User: What chemical problem does this site on 6-hydroxymethyl-7,8-dihydropterin pyrophosphokinase from Thermococci pose?

The target: MKWEEWKPFYERIVKEMGYSIEEDRRAAELLRDILMENDNYIIKEELNSIIMQKVYVFGAGPNLEEALKKGDFKDGTKIAADGATSALLEYGITPDVVVTDLDGRIRDLLEASRKAVMVVHAHGDNMDKLPLVVEFPLVLGTCQTEPLDIVYNFGGFTDGDRAAFLAEEMGAKEIVLVGFDFSGIVGKWSKPWLRDHTPAWESKMKKLKFARELLEWLKNNGRAKIIEFSI

The starting 87-residue minibinder: SEEELENRKLPKEEILKLAKIGSKGQPEEAVKNANLVIKKAFKVLGKEYLSFKEVKEVAEEYGEKVGNKKISVSVLKILRKAKKILK

Computed backbone of the complex, before any changes:
Amino acid sequence: MKWEEWKPFYERIVKEMGYSIEEDRRAAELLRDILMENDNYIIKEELNSIIMQKVYVFGAGPNLEEALKKGDFKDGTKIAADGATSALLEYGITPDVVVTDLDGRIRDLLEASRKAVMVVHAHGDNMDKLPLVVEFPLVLGTCQTEPLDIVYNFGGFTDGDRAAFLAEEMGAKEIVLVGFDFSGIVGKWSKPWLRDHTPAWESKMKKLKFARELLEWLKNNGRAKIIEFSI
Amino acid sequence: SEEELENRKLPKEEILKLAKIGSKGQPEEAVKNANLVIKKAFKVLGKEYLSFKEVKEVAEEYGEKVGNKKISVSVLKILRKAKKILK
Repeated sequence: MKWEEWKPFYERIVKEMGYSIEEDRRAAELLRDILMENDNYIIKEELNSIIMQKVYVFGAGPNLEEALKKGDFKDGTKIAADGATSALLEYGITPDVVVTDLDGRIRDLLEASRKAVMVVHAHGDNMDKLPLVVEFPLVLGTCQTEPLDIVYNFGGFTDGDRAAFLAEEMGAKEIVLVGFDFSGIVGKWSKPWLRDHTPAWESKMKKLKFARELLEWLKNNGRAKIIEFSI
Repeated sequence: SEEELENRKLPKEEILKLAKIGSKGQPEEAVKNANLVIKKAFKVLGKEYLSFKEVKEVAEEYGEKVGNKKISVSVLKILRKAKKILK
């Protein structure tokens, strides 16, 4: 997704969620500065080298565990979004790429970073967590505002739809969504403190609405075939 | 140009020297893998001179063969830093 295509979505998200564009910009600048200083960033061409034509994007939806029990996912690149990283590791599946805003289990993010490229999102709400990226050997930075040198914006809002937009940008022909659910149920893997699947709270419902809209845009305007994984 | 640098043919010892400089500040495992991939590229392709493009292709194959795609990414990063020194 180009900046001009993202900007209308971003303006609506900012208004609806009460975000600060200025704080999002500061977060992007902070991430860029940390990555430049630590010299642990990669460029999109280097990430592209490991993106196959078939890509599995794992979300933390309530249907994730059943999918992990039945699929083997070896015929494509595995991108774990959000708390799906923890679920994959528990099932002995190593993701190739992790897309995160750093709100997952820190131990699992650190473990995944030993074998995965970490795609780390800078946002006004996660600025205090951004210093954690120094612990990751290979980082590609993303942000919600205009891109900054080594900090990209491929479009998307939540970790799950951002991962799908990443796969599209990298030239995937087939994007298989695993553990995506928009019915209003939040999977237990979505947050470290959740013990069970739970009805979505108000702000999460707003996020899911935008995520659905963005994924529908991608389906209609992207080059990749978007497939929902079914048991 | 960037394309000219990418396709410039260099002997093994020059690529290893550039990669050593490009490895500054990189994890020890990434440095070892970069040296291994460069040496393997010359052995497998059987040429006296290789380009960064040709070495990168071998890096991608190596990461896939050993079942750790992150290795190819880390080697590609070191090769990018090595190529930048030619500028």

Reply: The site mixes greasy side chains, including the target's Ile42, Ile50 and Leu138, with charged ones such as Asp39, Glu46 and Lys115. A binder has to cover the former while compensating any polar groups it takes out of water. Every structure and outcome here is computed, not measured.

User: What happens if the binder's fifth helix takes Lys69Glu, Leu76Tyr and Lys77Pro?

Reply: Predicted affinity falls sharply. The original residues meet the target's Ile50, Glu46 and the backbone of Asp39 and Tyr41, respectively, but the variant has no reliable placement. Proline may disrupt the helix, though the three swaps cannot be separated.

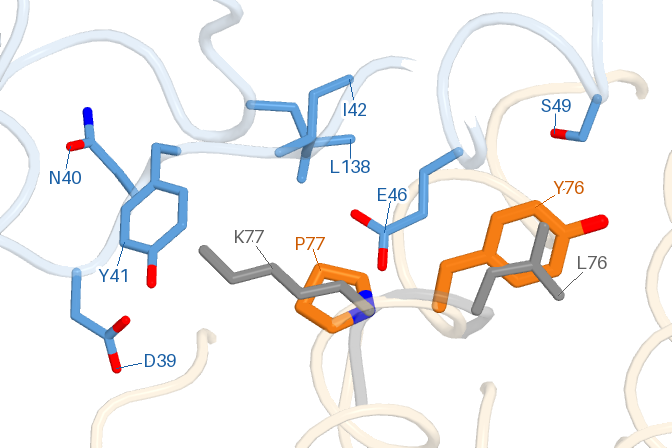
Lys77Pro and Leu76Tyr overlaid on the earlier pose near Asp39, Tyr41 and Glu46, with old side chains gray, new ones orange and target residues blue. These views use one predicted model apiece and draw its polar contacts as dashes; the text follows the consensus of the predictions, so the two can differ.

User: And Leu76Ala alone?

Reply: This is expected to help, and it becomes the working design. Leucine lies against the target's Glu46, whereas alanine only grazes it, and binder Gln26 gains a hydrogen bond to target Asp39. Removing greasy bulk beside a carboxylate may let the helix settle better.

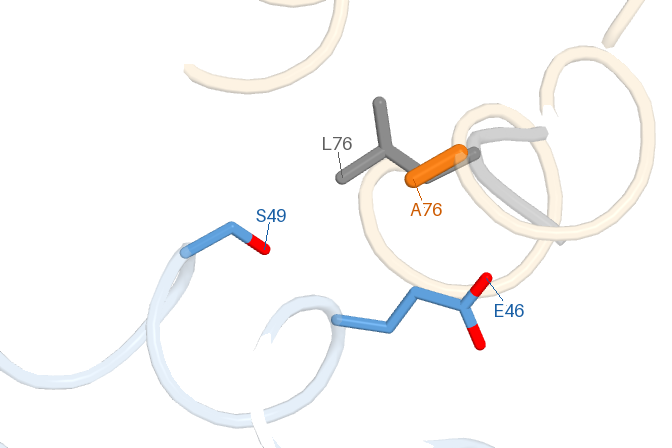
Leu76Ala beside the target's Glu46 and Ser49.

User: What about adding Glu60Tyr, Asn68Thr and Arg80Gln?

Reply: That design is much less likely to bind, by the model. The original residues touch the target's Ser49, Lys115, and Ile43 and Glu46, respectively; afterward, no dependable pose emerges. Glutamine cannot reproduce arginine's salt bridge to Glu46, which is one possible cause.

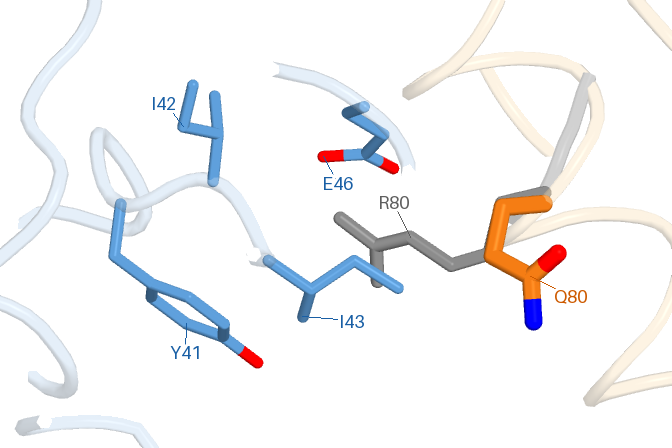
Arg80Gln near the target's Ile43 and Glu46.

User: How does Lys77Arg fare?

Reply: The predicted effect is negative. Arginine keeps lysine's hydrogen bonds to the target backbone at Asp39 and Tyr41 and adds a salt bridge with Asp39. However, binder Gln26 and Lys70 lose their hydrogen bonds to target Asp39 and the Arg114 backbone, perhaps outweighing the gain.

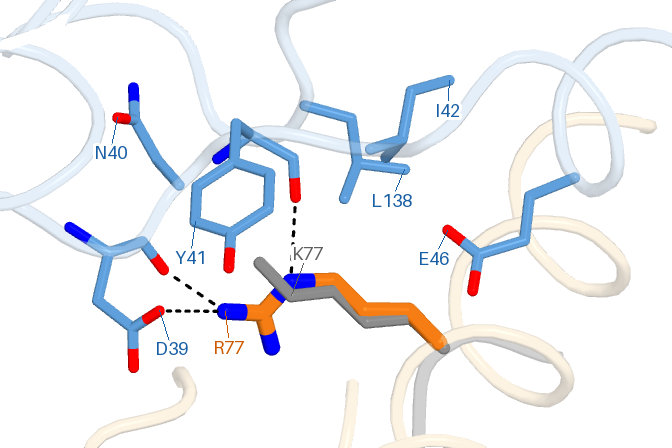
Lys77Arg beside the target's Asp39 and Tyr41.

User: Suppose Lys77Arg comes with Gln26His and Arg80Lys?

Reply: Together they are predicted to be very damaging. The model cannot place this binder with confidence, so the earlier bonds to target Asp39, Tyr41 and Glu46 cannot be followed. Keeping positive charge at 77 and 80 is not enough in this combination.

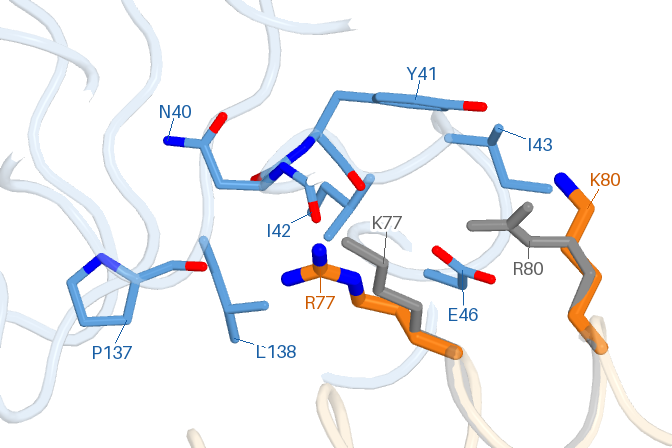
Lys77Arg and Arg80Lys overlaid on the earlier pose near the target's Asp39, Tyr41 and Glu46.

User: What do Asn35Asp, Glu60Gln and Lys70Ala do?

Reply: Predicted affinity rises, and all three join Leu76Ala in the working design. In the fourth helix, Gln60 hydrogen-bonds to the backbone of target Ser49, where glutamate merely rested; its amide can donate a hydrogen bond, unlike a carboxylate. Ala70 gives up lysine's contacts with target Arg114 and Leu138 but still touches Lys115, possibly easing repulsion between positive charges. Position 35 has no lasting target contact either way, and binder Gln26 loses its bond to Asp39. No swap can be credited individually.

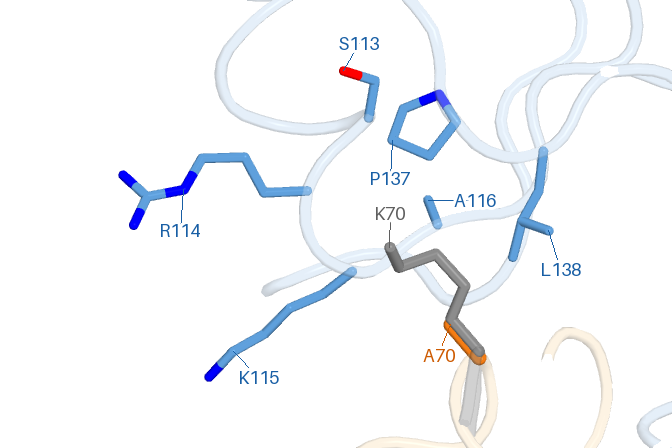
Lys70Ala near the target's Arg114, Lys115 and Leu138.

User: And Pro27Lys, Val73Trp and Arg80Ala?

Reply: They are expected to hurt badly, and no credible pose remains. Binder Val73 nestles among the target's Ile42, Glu46, Ile50, Val117 and Leu138, where tryptophan may be too large. Ala80 also cannot form a salt bridge, while the original Pro27 only brushes target Pro137.

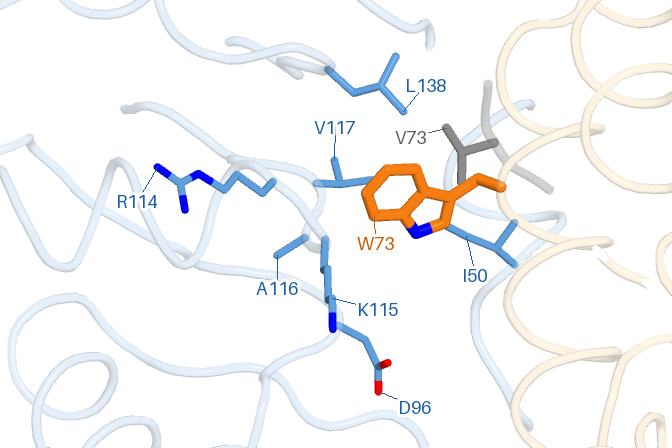
Val73Trp near the target's Ile50, Val117 and Leu138.

User: What comes of Ala76Tyr, Lys77Phe and Arg80Pro?

Reply: Predicted affinity drops steeply, and the binder's position becomes uncertain. Plausible causes include bulk beside target Glu46, a ring unable to make lysine's hydrogen bonds, and a helix-breaking proline replacing the salt bridge.

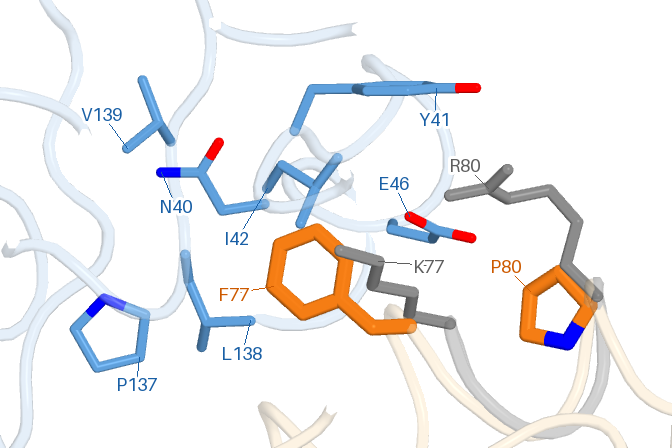
Lys77Phe and Arg80Pro overlaid on the earlier pose near the target's Tyr41 and Glu46.

User: How about Val73Ile, Ala76Phe and Arg80Asn?

Reply: The predicted effect is strongly negative. Ile73 keeps most of valine's neighbours but loses target Val117, and Phe76 leans on target Ser49. Asn80 leaves target Ile43 and offers Glu46 only a hydrogen bond, probably a poor substitute for a charge pair.

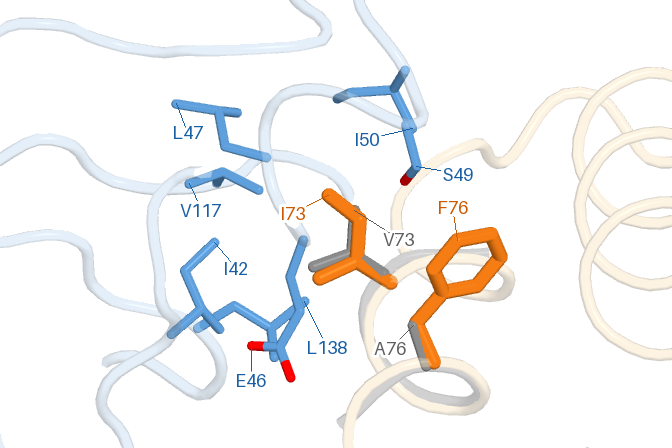
Val73Ile and Ala76Phe near the target's Ile42, Ser49 and Ile50.

User: What follows from Gln26Glu, Asn68Asp and Lys81Glu?

Reply: The binder is less likely to bind, by the model. Loop positions 26 and 68 keep their contacts, but Glu81 turns a salt bridge with target Asp39 into a meeting of like charges, a likely contributor. Binder Lys77 also loses its bond to target Tyr41.

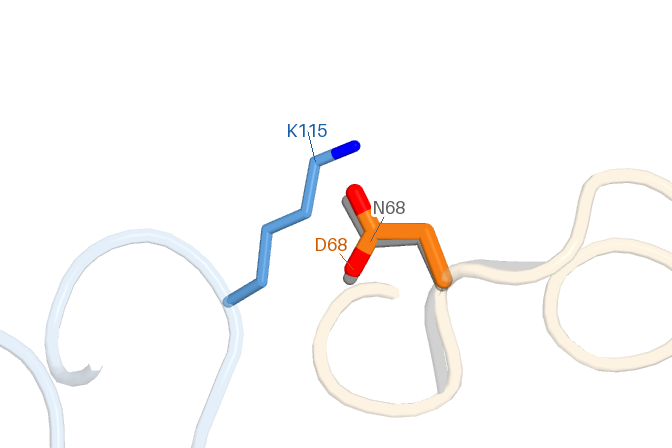
Asn68Asp beside the target's Lys115.

User: And Asn68Gln by itself?

Reply: It is predicted to be tolerated, with essentially no change, and is not carried forward. Either amide rests against target Lys115. Small shifts elsewhere may cancel out: binder Pro27 settles onto target Pro137, while Lys77 trades its Tyr41 bond for contact with Asn40.

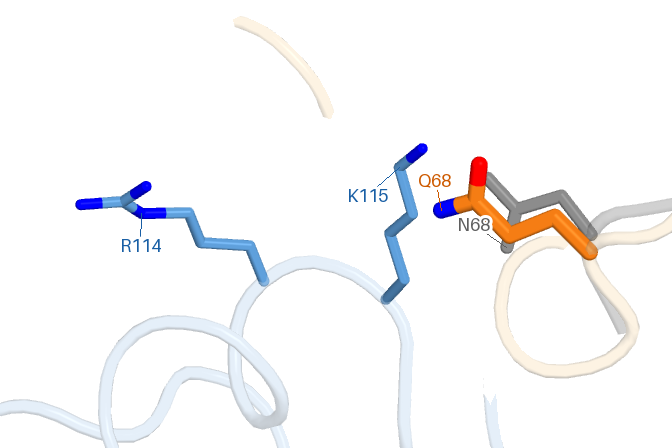
Asn68Gln near the target's Arg114 and Lys115.

User: What does Gln26Trp do?

Reply: Predicted affinity falls. Both side chains only skim target Asp39, so the contacts do not explain the loss.

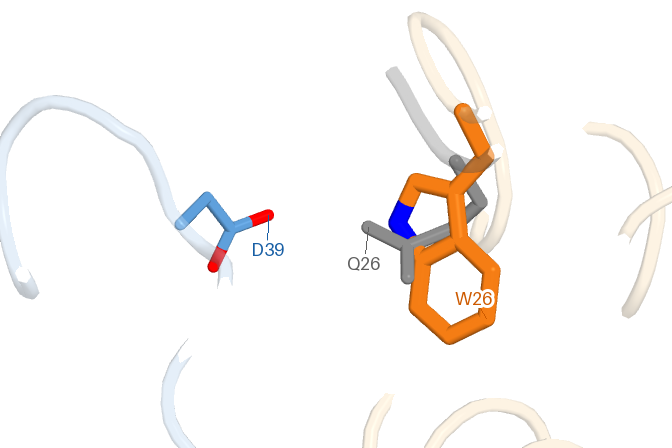
Gln26Trp near the target's Asp39.

User: What about Gln26Glu, Gln60Arg and Arg80Gly?

Reply: This set is predicted to be highly damaging. Glu26 puts negative charge near target Asp39, Arg60 loses the hydrogen bond to target Ser49, and Gly80 abandons target Ile43 and Glu46. Each could contribute.

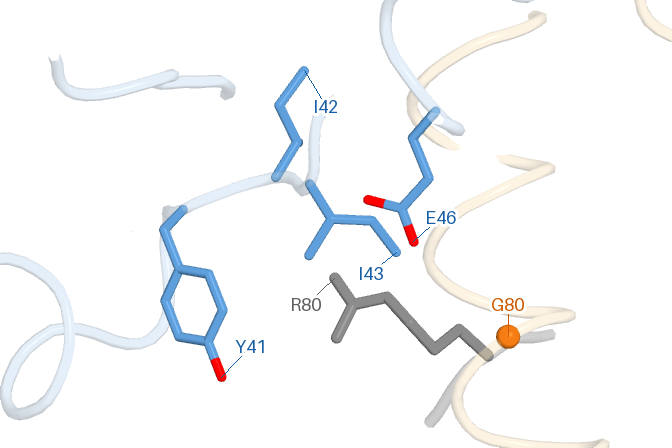
Arg80Gly near the target's Ile43 and Glu46.

User: And Ala70Asn, Ala76Ile and Lys77Arg?

Reply: They are expected to hurt. Asn70 adds hydrogen bonds to the target backbone at Ser113, Ala116 and Val117, Ile76 grazes Glu46 and Ser49, and Arg77 again pairs with Asp39. Burying polar groups costs hydration, which may be why the extra contacts bring no benefit.

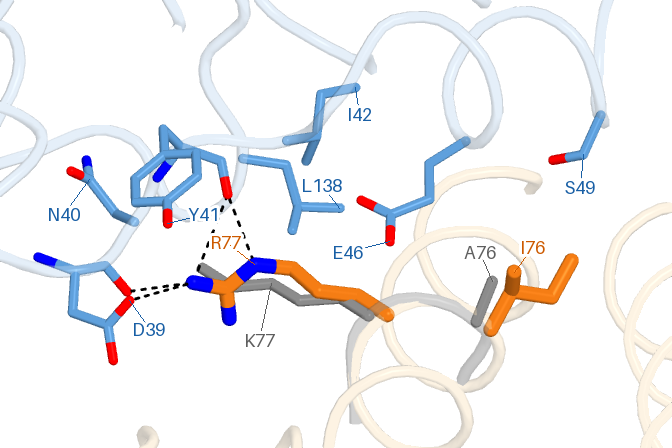
Lys77Arg and Ala76Ile near the target's Asp39, Glu46 and Ser49.

User: How does Arg80Ile fare alone?

Reply: Predicted affinity plummets, leaving no trustworthy pose. Arginine lies along target Ile43 and pairs its charged tip with Glu46, while isoleucine offers only hydrocarbon. This swap isolates position 80, suggesting that arginine's reach and charge together anchor the helix.

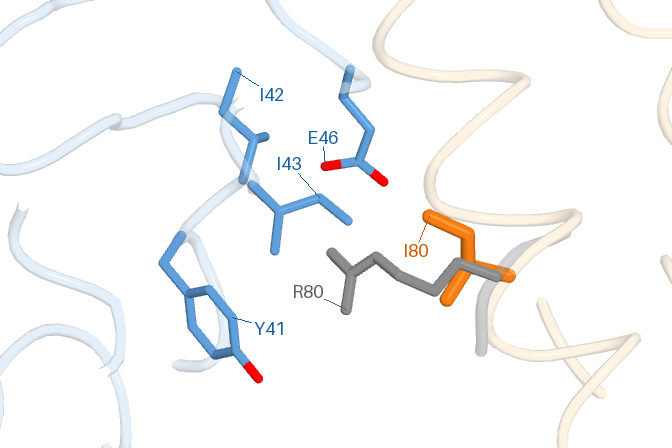
Arg80Ile near the target's Ile43 and Glu46.

User: Which design is best overall?

Reply: The one carrying Asn35Asp, Glu60Gln, Lys70Ala and Leu76Ala. It has a confidently modelled interface and is predicted to be far more likely to bind than the start.

Its sequence: SEEELENRKLPKEEILKLAKIGSKGQPEEAVKNADLVIKKAFKVLGKEYLSFKEVKEVAQEYGEKVGNKAISVSVAKILRKAKKILK

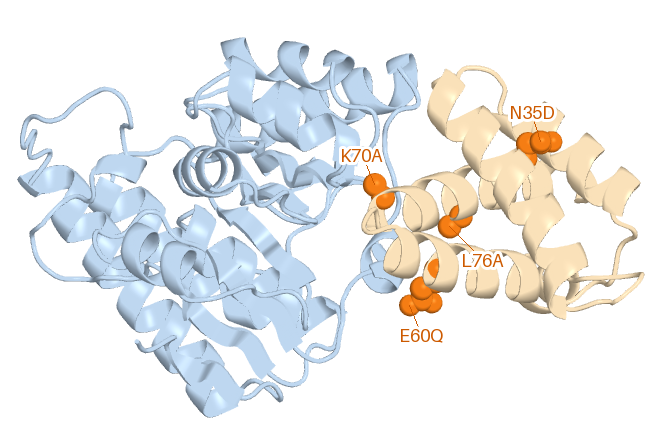
The final complex, with the target pale blue, the binder pale orange and the changed side chains as orange spheres.

User: What does this target want from a binder?

Reply: The predictions favor an interface carried by the fifth helix, with compact, hydrophobic Val73 in the target's greasy patch and positive side chains around it. Binder Arg80 pairs with target Glu46, Lys81 with Asp39 and Lys69 with Asp96, while Lys77 bonds to the backbone at Asp39 and Tyr41. A small residue suits position 76. Gln60 and Ala70 are favored too, though only as part of a group.

The predictions argue against replacing Arg80, since every design that does so fares far worse, and against arginine at 77 or tryptophan at 26. Bulk at 73 or 76, prolines in this helix and acids facing target Asp39 also look unfavorable, although that evidence comes from combined swaps.